The target was a dehydrogenase from Tepidibacillus, with this sequence: MQNHVSQNKQAKVEIYLTLAEFFKFPTEDFYQDVMNGTVDQLLVEMAKEANYTKPTVQLKGRFPNFSEMKQTYMRCFMGVIKPYAPPIESVYKVWTTDPTAGLSIAKSKGYLFGDAALHIRHLFEQFHLEIPDDYAKMPDHLTLLLEFLAFLIKETSEEHVNQFVADHLDWLEDFKQELLKVNDSSFYIDVTDIIISFINNEKRP

The starting antibody Fv, numbered sequentially along each chain, was: VH: EVQLVESGGNLVQPGGSLRLSCEVSGFSIIGYGMSWVRQAPGQGLEWLSIIVDDIPSSYAESVKDRFTISRPDSKNTLYLQMNSLRAEDTGTYFCARDELIIYPSMDVWGQGTTVTVSS VL: DIQMTQSPSSLSASVGDRVTITCQASQDIDLELNWYQQKPGKAPKLLIYGASNLETGVSSKFSGSGSGTHFTLTISSLQPEDIATYYCQQHDFSSSSFGGGTKVEIK

Predicted starting complex, target first:
């Protein structure tokens, strides 16, 4: 018996690895691929191969130069000006759902290392994966979540994929609402909408 | 192994200029903040400036318009150009890596380089 | 323009004592507060970030608490290797302020 990665699974893997790149600090190579339309074409073609609902993808040419993309990333995700929208799951969830917790932060949002972050660490341990050093303090960063989703699509069952999406990618509308408060955020709003559209295809009906 | 090594500290006269360097190894600067912090002899810490990639973010008011932080050509070296130096600028100058989380922190520090401004 | 008032400026305690250092911000800084240890002749070392999160490799005898304008660092059992100056820091990507420091000594 041969082990194969289907062309459908390969397309999904390519989609989520590409989308994860938007939430890393921009590189010049990625900037060029976005500006020249390579990313737009890849997302449209891979969505077709994945049998996903066709997205509206118009990310080409949205910045006048590389410095403007970097500054937009900083403004949206790094808090150089407030308000901003960190792409970290725990920020958009209550810190714990334990009704017996007596801590003042238990039902608060906006904190690191909530239940979601601890669960991601556990999942990585279960699959014998290491959290990259750059994400040690934010294992539930959207980059890592999308890369892990690609891993689950490639290496595990549809049931694991569906459960992961339900458990760990259910906060992106709240993230979008915070991102809308940021000046000149429309590029990353559009990226977020593409992600929401694609992950909706991985939910149980 | 993550390392930060400052150099360029020297004795200079008031009104002079000096350029400090911080050589970075063991990690990619991409996506981190990098800061300069100084400490006068027997005194506390004073933050000076931060840069993200090659884009300066802010300066302390005490050094604004006299000091410039830079990282040219995406190299693993950042600089602090110090002009119009004053006796009050005497101290040990540290570079530090700033972790990019919602509550930034300086998690890696260099050993420091000493600047003395004296006639 | 945020000012950080740290107290006490110095203290002396016995081996095994519980030590508490406080830091007051001039305005609400949420959880944007770090704690550093600096031993004589050395660079500062991060202990606590985001008010209460222990940095990797730092002893659990250190703990941080607080939010808003009032923050504390606690050393649960003081030992000779803890002789140092401790600094709080308000920090984000747009600004940063250190407290004046607390020098900790053994009696």
């Amino acid at each position: 018996m041969q082990n194969h990665v289907s062309q459908n699974k390969q397309a999904k893997v390519e989609i989520y690895l590409t989308l994860a790149e938007f939430f890393k600090f921009p590189t010049e190579d990625f900037y060029q691929d976005v500006m020249n339309g390579t990313v737009d074409q890849l997302l449209v073609e891979m969505a077709k191969e994945a049998n996903y609902t066709k997205p509206t993808v118009q990310l080409k040419g949205r910045f006048p130069n590389f410095s403007e993309m970097k500054q937009t990333y900083m403004r949206c995700f790094m808090g150089v000006i407030k308000p901003y929208a960190p792409p970290i799951e725990s920020v958009y969830k209550v810190w714990t759902t334990d009704p017996t917790a007596g801590l003042s932060i238990a039902k608060s949002k906006g904190y690191l290392f909530g239940d979601a972050a601890l669960h991601i660490r556990h999942l990585f341990e279960q699959f014998h994966l290491e959290i990259p050093d750059d994400y040690a303090k934010m294992p539930d960063h959207l980059t890592l979540l999308l890369e892990f989703l690609a891993f689950l699509i490639k290496e595990t069952s549809e049931e694991h994929v569906n459960q992961f999406v339900a458990d760990h990618l259910d906060w992106l509308e709240d993230f979008k609402q915070e991102l809308l408060k940021v000046n000149d955020s429309s590029f990353y709003i559009d990226v977020t909408d593409i992600i929401i559209s694609f992950i909706n295809n991985e939910k149980r009906p | 192994e993550v390392q930060l090594v400052e150099s360029g500290g020297n004795l200079v006269q008031p009104g002079g200029s000096l350029r400090l360097s911080c050589e970075v190894s063991g990690f990619s600067i991409i996506g981190y903040g990098m800061s300069w912090v100084r400490q006068a002899p027997g005194q506390g810490l004073e933050w000076l400036s931060i840069i993200v990639d090659d884009i300066p973010s802010s300066y302390a008011e005490s050094v604004k318009d006299r000091f410039t932080i830079s990282r040219p050509d995406s190299k693993n070296t950042l600089y602090l150009q110090m002009n119009s130096l004053r006796a009050e600028d005497t101290g040990t100058y540290f570079c530090a890596r700033d972790e990019l989380i919602i509550y930034p922190s300086m998690d890696v520090w260099g050993q420091g380089t000493t600047v003395t401004v004296s006639s | 323009d945020i000012q950080m008032t740290q107290s006490p400026s110095s203290l002396s305690a016995s081996v095994g004592d519980r030590v508490t250092i406080t830091c007051q911000a001039s305005q609400d800084i949420d959880l944007e507060l770090n704690w550093y240890q600096q031993k004589p002749g050395k660079a500062p070392k991060l202990l606590i970030y985001g008010a209460s999160n222990l940095e990797t490799g730092v002893s659990s005898k250190f703990s941080g608490s607080g939010s808003g304008t009032h923050f504390t660092l606690t050393i649960s059992s003081l030992q000779p290797e803890d002789i140092a100056t401790y600094y709080c820091q308000q920090h984000d990507f747009s600004s940063s302020s250190f407290g004046g420091g607390t020098k900790v000594e053994i009696k």

All structures and binding effects here are model predictions, and may differ from what experiments would show.

The first design combined heavy-chain P104K with light-chain L31I, and its computed binding to the target was tighter. In CDR-H3, P104 had made no lasting contact, whereas the lysine hydrogen-bonded to target Y84. Light-chain I31 lay against target Y111 just as the leucine had. Heavy-chain I102 lost its backbone hydrogen bond to target Y84 and its contact with V91, but heavy-chain I101 reached target L112, and heavy-chain Y103 hydrogen-bonded to that residue's backbone. Replacing the proline may have let the loop settle differently as well as supplying a donor, although neither mutation was tested alone. This became the parent sequence.

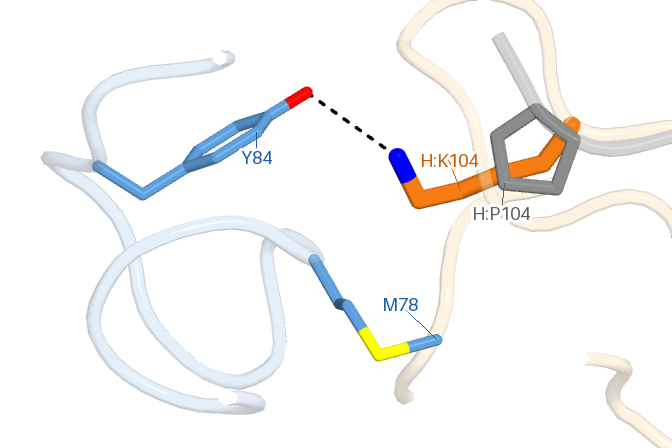
Heavy-chain P104K near target M78 and Y84, with the old side chain in gray, the new one in orange and target residues in blue. Throughout, dashed lines are the polar contacts of just the one model drawn; a bond that most other predictions lack is treated as absent in the text.

Following heavy-chain I102V, the complex was predicted to be about equally stable. The isoleucine, in CDR-H3, had touched target Y84, P86, Y111 and L112, while the shorter valine kept only P86 and L112. The outer contacts apparently added little. The parent sequence was retained.

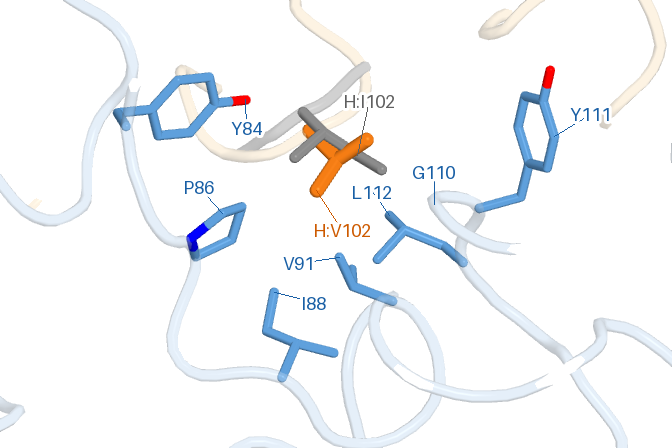
Heavy-chain I102V among target Y84, P86, I88, V91, Y111 and L112.

With heavy-chain S105F, the antibody was expected to bind about equally well. The serine had only grazed target K137, and the phenylalanine rested against it. However, heavy-chain E99 lost its salt bridge to that lysine, so a new nonpolar contact may simply have offset a lost charge pair. The mutation was not kept.

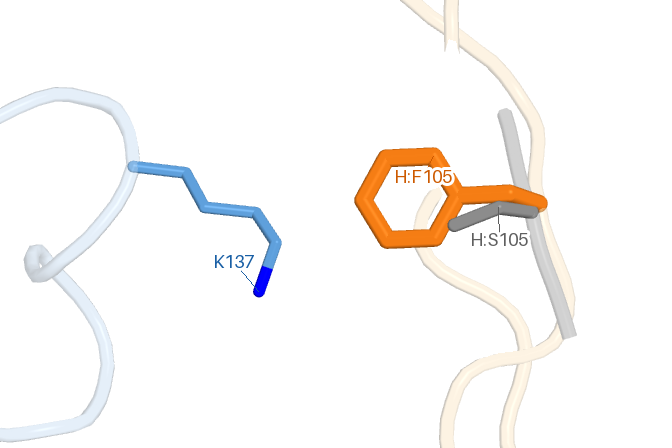
Heavy-chain S105F beside target K137.

For heavy-chain I30Q, L100G and Y103F together, predicted binding was lower. In CDR-H1, Q30 still met target F25, though with a more polar side chain. In CDR-H3, G100 gave up the leucine's contact with target M78, and F103 stayed against target L112 but lacked the hydroxyl that had bonded to its backbone. Any of these could have contributed, and the parent sequence stood.

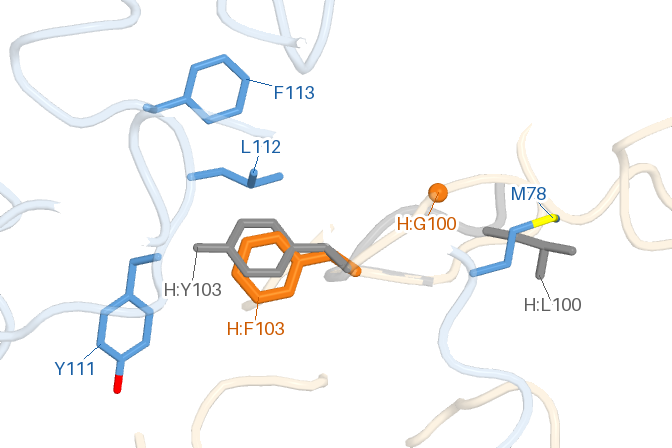
Heavy-chain Y103F and L100G with target M78, Y111, L112 and F113.

Computed binding for heavy-chain L100F was essentially unaltered. The ring lay against target M78, as the leucine had, and a few contacts elsewhere came and went. The flexible methionine seemed to accommodate either hydrophobe without preference. The parent sequence kept its leucine.

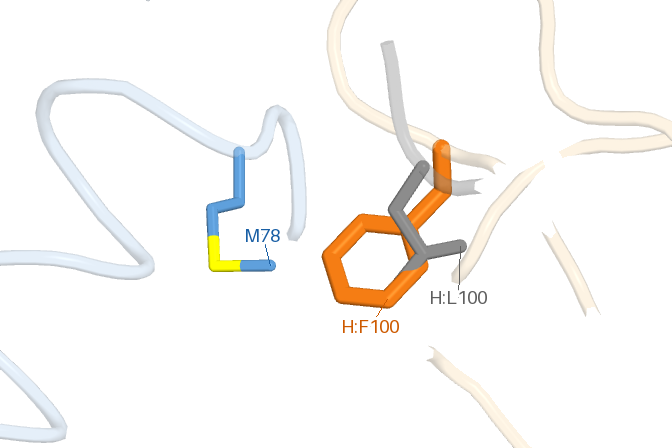
Heavy-chain L100F next to target M78.

Following heavy-chain I30W, the modelled complex was less stable. The isoleucine had touched only target F25, while the tryptophan spread across K24, F25, D134, Y135 and M138. The added contacts did not explain the result. Perhaps the indole was too bulky here, or covered charged groups without giving them partners. It was discarded.

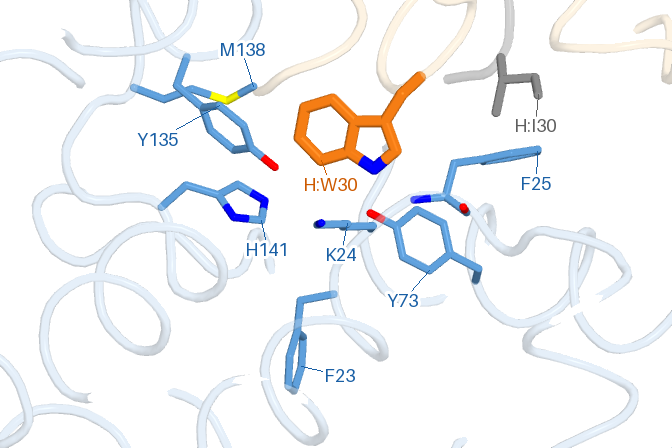
Heavy-chain I30W among target residues including K24, F25, Y135 and M138.

When heavy-chain D53W and Y103V were made together, the antibody was predicted to bind far worse. In CDR-H2, D53 had leaned on target F25 and formed a salt bridge with K70. The tryptophan touched target F25, P26, K70 and M74 but could not pair with the charge. V103, meanwhile, lost both the tyrosine's packing and its hydrogen bond at target L112. Removing polar anchors from two separate loops plausibly accounted for the large drop, though their shares were unknown. Neither mutation was carried forward.

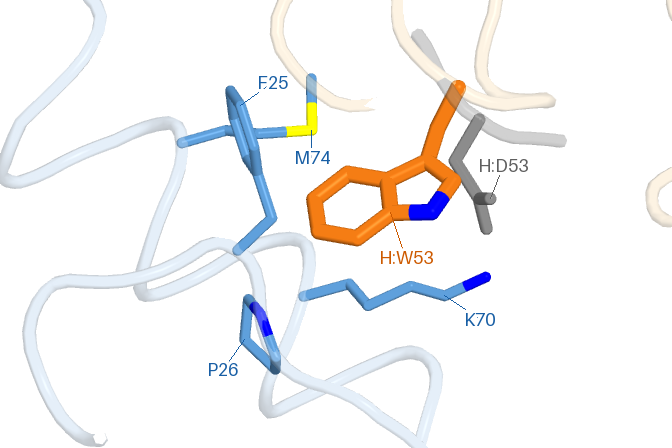
Heavy-chain D53W with target F25, P26, K70 and M74.

For heavy-chain G31Y with D54W, predicted binding was far lower. G31 in CDR-H1 had sat just within reach of target F25 and M78, and D54 in CDR-H2 had also been salt-bridged to target K70. The mutant could not be placed on the target with confidence, so its contacts were unknown. Crowding by the large rings and loss of the negative charge were both reasonable suspects. The parent sequence was unchanged.

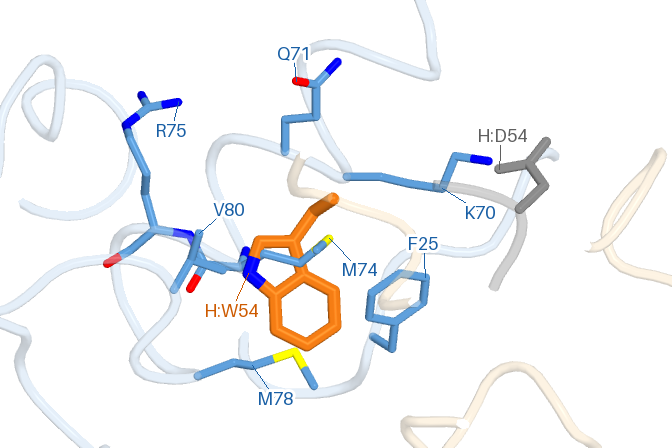
Heavy-chain D54W, laid onto the parent's pose, near target residues including K70, Q71, M74 and R75.

Heavy-chain S28T, S57I and L100F together gave tighter computed binding. Neither serine nor threonine at CDR-H1 position 28 held a contact. In CDR-H2, S57 had merely brushed target V80, whereas the isoleucine nestled against it, a natural pairing of aliphatic side chains. F100 touched target M138 as well as M78. Since L100F alone had been neutral, I57 was an attractive explanation, but it was not isolated. All three mutations entered the parent sequence.

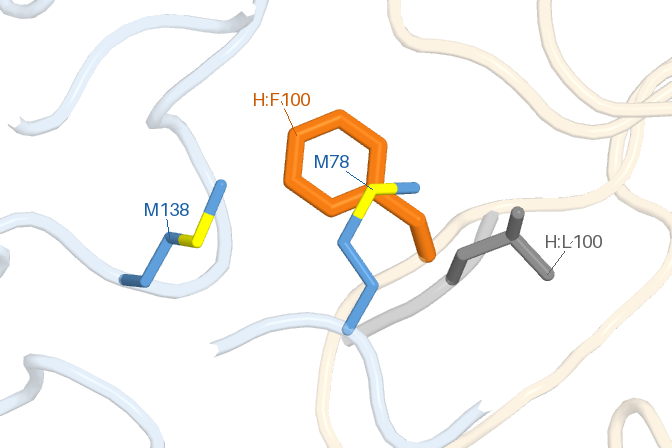
Heavy-chain L100F with target M78 and M138.

Following heavy-chain D53N and E99L, the complex was predicted to be less stable. N53 stayed against target F25, but its salt bridge to K70 became a neutral hydrogen bond. In CDR-H3, L99 still touched target K137 but could not form the glutamate's salt bridge. Heavy-chain Y32 also lost its hydrogen bond to target D134. Although heavy-chain D73 picked up target K70, the result suggested that the two lysines were better served by the original acids, which were kept.

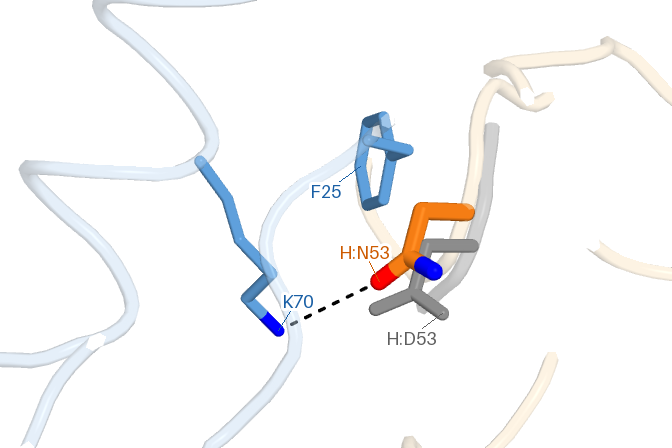
Heavy-chain D53N beside target F25 and K70.

With heavy-chain F100G, the antibody was expected to bind about equally well. The ring's contacts with target M78 and M138 disappeared, but neighbouring heavy-chain I101 left target K137, reached P86 and I88, and made a backbone hydrogen bond to Y84. The loop seemed able to compensate, which also made glycine here a less likely culprit in the earlier I30Q, L100G and Y103F design. F100 remained in the parent sequence.

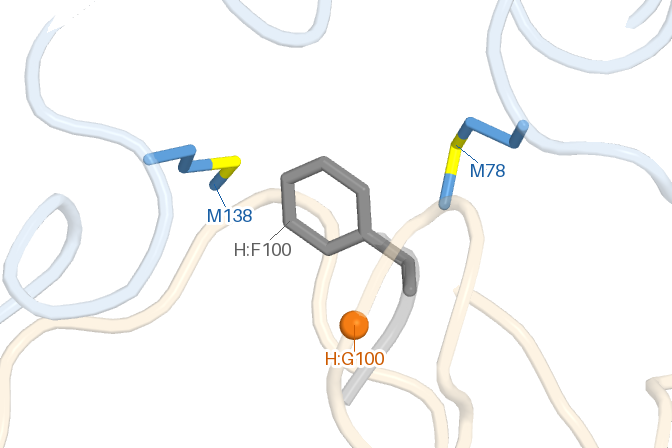
Heavy-chain F100G with target M78 and M138.

For heavy-chain I29F, predicted binding was steady. Neither side chain at this CDR-H1 position engaged the target, so little change was unsurprising. Heavy-chain I101 again exchanged its contact with target K137 for a backbone hydrogen bond to Y84, with no apparent benefit. The mutation was dropped.

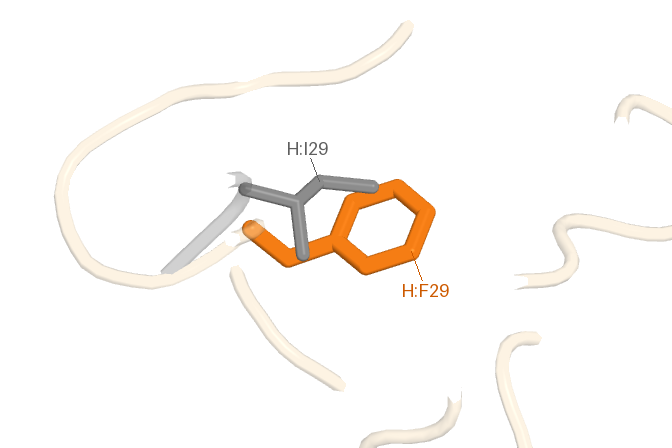
Heavy-chain I29F, with no target residue close enough to be drawn.

Light-chain F93G was computed to bind more tightly. In CDR-L3, the phenylalanine had lain against target M78 and V80, while the glycine only skimmed G79 and V80. Heavy-chain K104 now reached target G79, heavy-chain T28 hydrogen-bonded to target D134, and heavy-chain I30 moved from target F25 to K24. Light-chain D30 lost a hydrogen bond to target Y111. Removing the ring may have let the heavy chain seat more comfortably against the target's M78–V80 loop. This became the parent sequence.

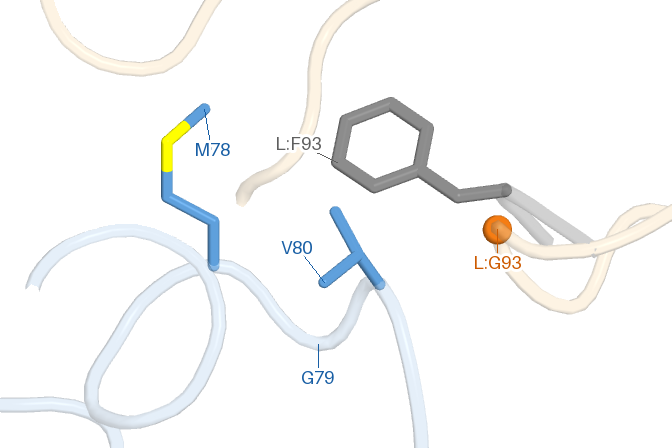
Light-chain F93G near target M78, G79 and V80.

Following heavy-chain I102K, the modelled complex was about equally stable. The isoleucine had filled a hydrophobic patch of target P86, I88, V91 and L112. The lysine kept only L112, presumably through its aliphatic stem, and made a backbone hydrogen bond to target Y84. Heavy-chain T28 also let go of target D134. As with valine, full coverage of the patch appeared unnecessary. The parent sequence kept I102.

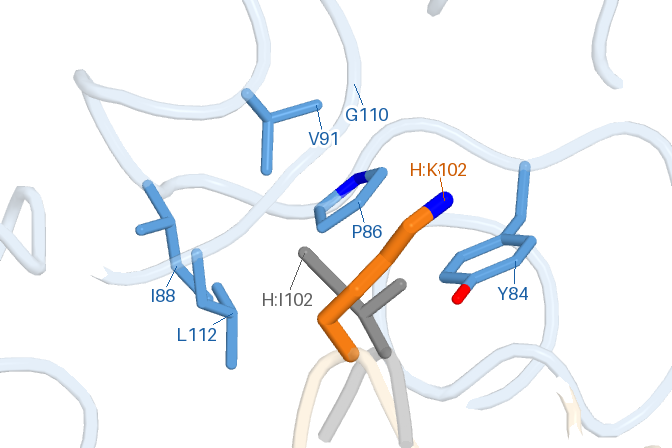
Heavy-chain I102K among target Y84, P86, I88, V91, G110 and L112.

When heavy-chain T28Y, F100I and K104V were combined, the antibody was predicted to bind worse. Y28 lost the threonine's hydrogen bond to target D134. I100 preserved the contacts with target M78 and V80 and added a backbone hydrogen bond to G79. V104 could not bond to target Y84 and hardly reached G79. Position 100 had been tolerant, and the T28 bond had just been lost without evident cost, so suspicion fell on K104V, though it was not tested alone. None was kept.

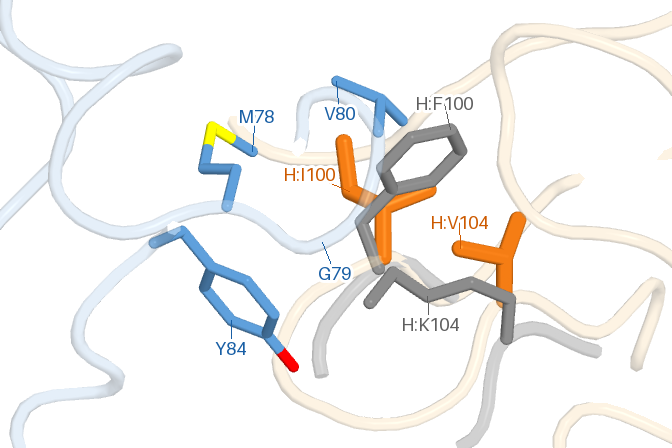
Heavy-chain F100I and K104V with target M78, G79, V80 and Y84.

For heavy-chain I57F and I102V with light-chain N53L, predicted binding was lower. F57 still touched target V80, and V102 kept target P86 and L112 while losing I88 and V91. In CDR-L2, the asparagine had grazed target F113, and the leucine made no lasting contact. I102V had been neutral in an earlier parent, so an awkward fit of the ring or an exposed leucine may have been responsible, but the contacts did not settle it. The parent sequence stood.

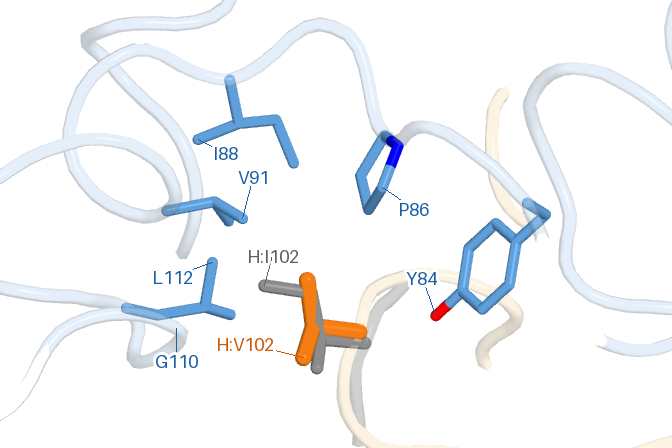
Heavy-chain I102V among target Y84, P86, I88, V91, G110 and L112.

The best design overall carried heavy-chain S28T, S57I, L100F and P104K with light-chain L31I and F93G. It had a confidently modelled interface and was predicted to bind far better than the starting antibody. Its sequence was: VH: EVQLVESGGNLVQPGGSLRLSCEVSGFTIIGYGMSWVRQAPGQGLEWLSIIVDDIPISYAESVKDRFTISRPDSKNTLYLQMNSLRAEDTGTYFCARDEFIIYKSMDVWGQGTTVTVSS VL: DIQMTQSPSSLSASVGDRVTITCQASQDIDIELNWYQQKPGKAPKLLIYGASNLETGVSSKFSGSGSGTHFTLTISSLQPEDIATYYCQQHDGSSSSFGGGTKVEIK

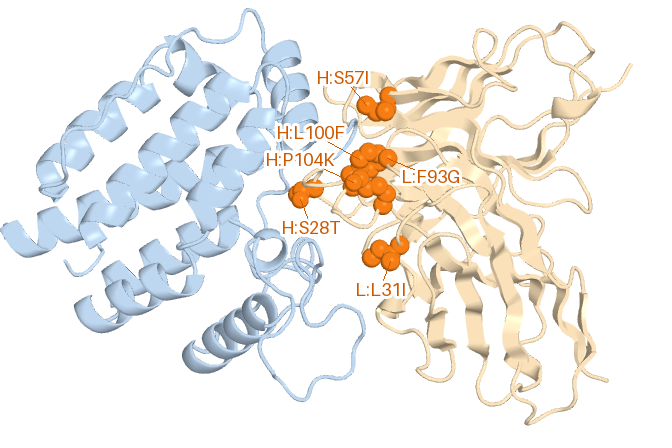
The final complex, with the target in pale blue, the antibody in pale orange and side chains that differ from the start as orange spheres.

The predictions favored acidic partners for the target's lysines: heavy-chain D53 and D54 for K70, heavy-chain E99 and light-chain E55 for K137, and light-chain E32 for K82. They also favored hydrogen-bond donors, with heavy-chain K104 at target Y84, Y103 at the target L112 backbone and Y32 at target D134. Medium-sized aliphatic side chains suited the nonpolar surface, with heavy-chain V52 and I55 around target M74, I57 on target V80 and I101 beside target M138. Glycine was preferred to phenylalanine at light-chain 93, whereas heavy-chain 100 and 102 accepted quite different side chains.

The predictions argued against tryptophan at heavy-chain 30 and, with less certainty because those mutations came in groups, against bulky rings at heavy-chain 31, 53 and 54, neutralizing heavy-chain D53 or E99, and removing the donors at heavy-chain 103 and 104. Overall, they favored matched charges, well-placed hydrogen bonds and room for the loops to settle over simply touching more of the target.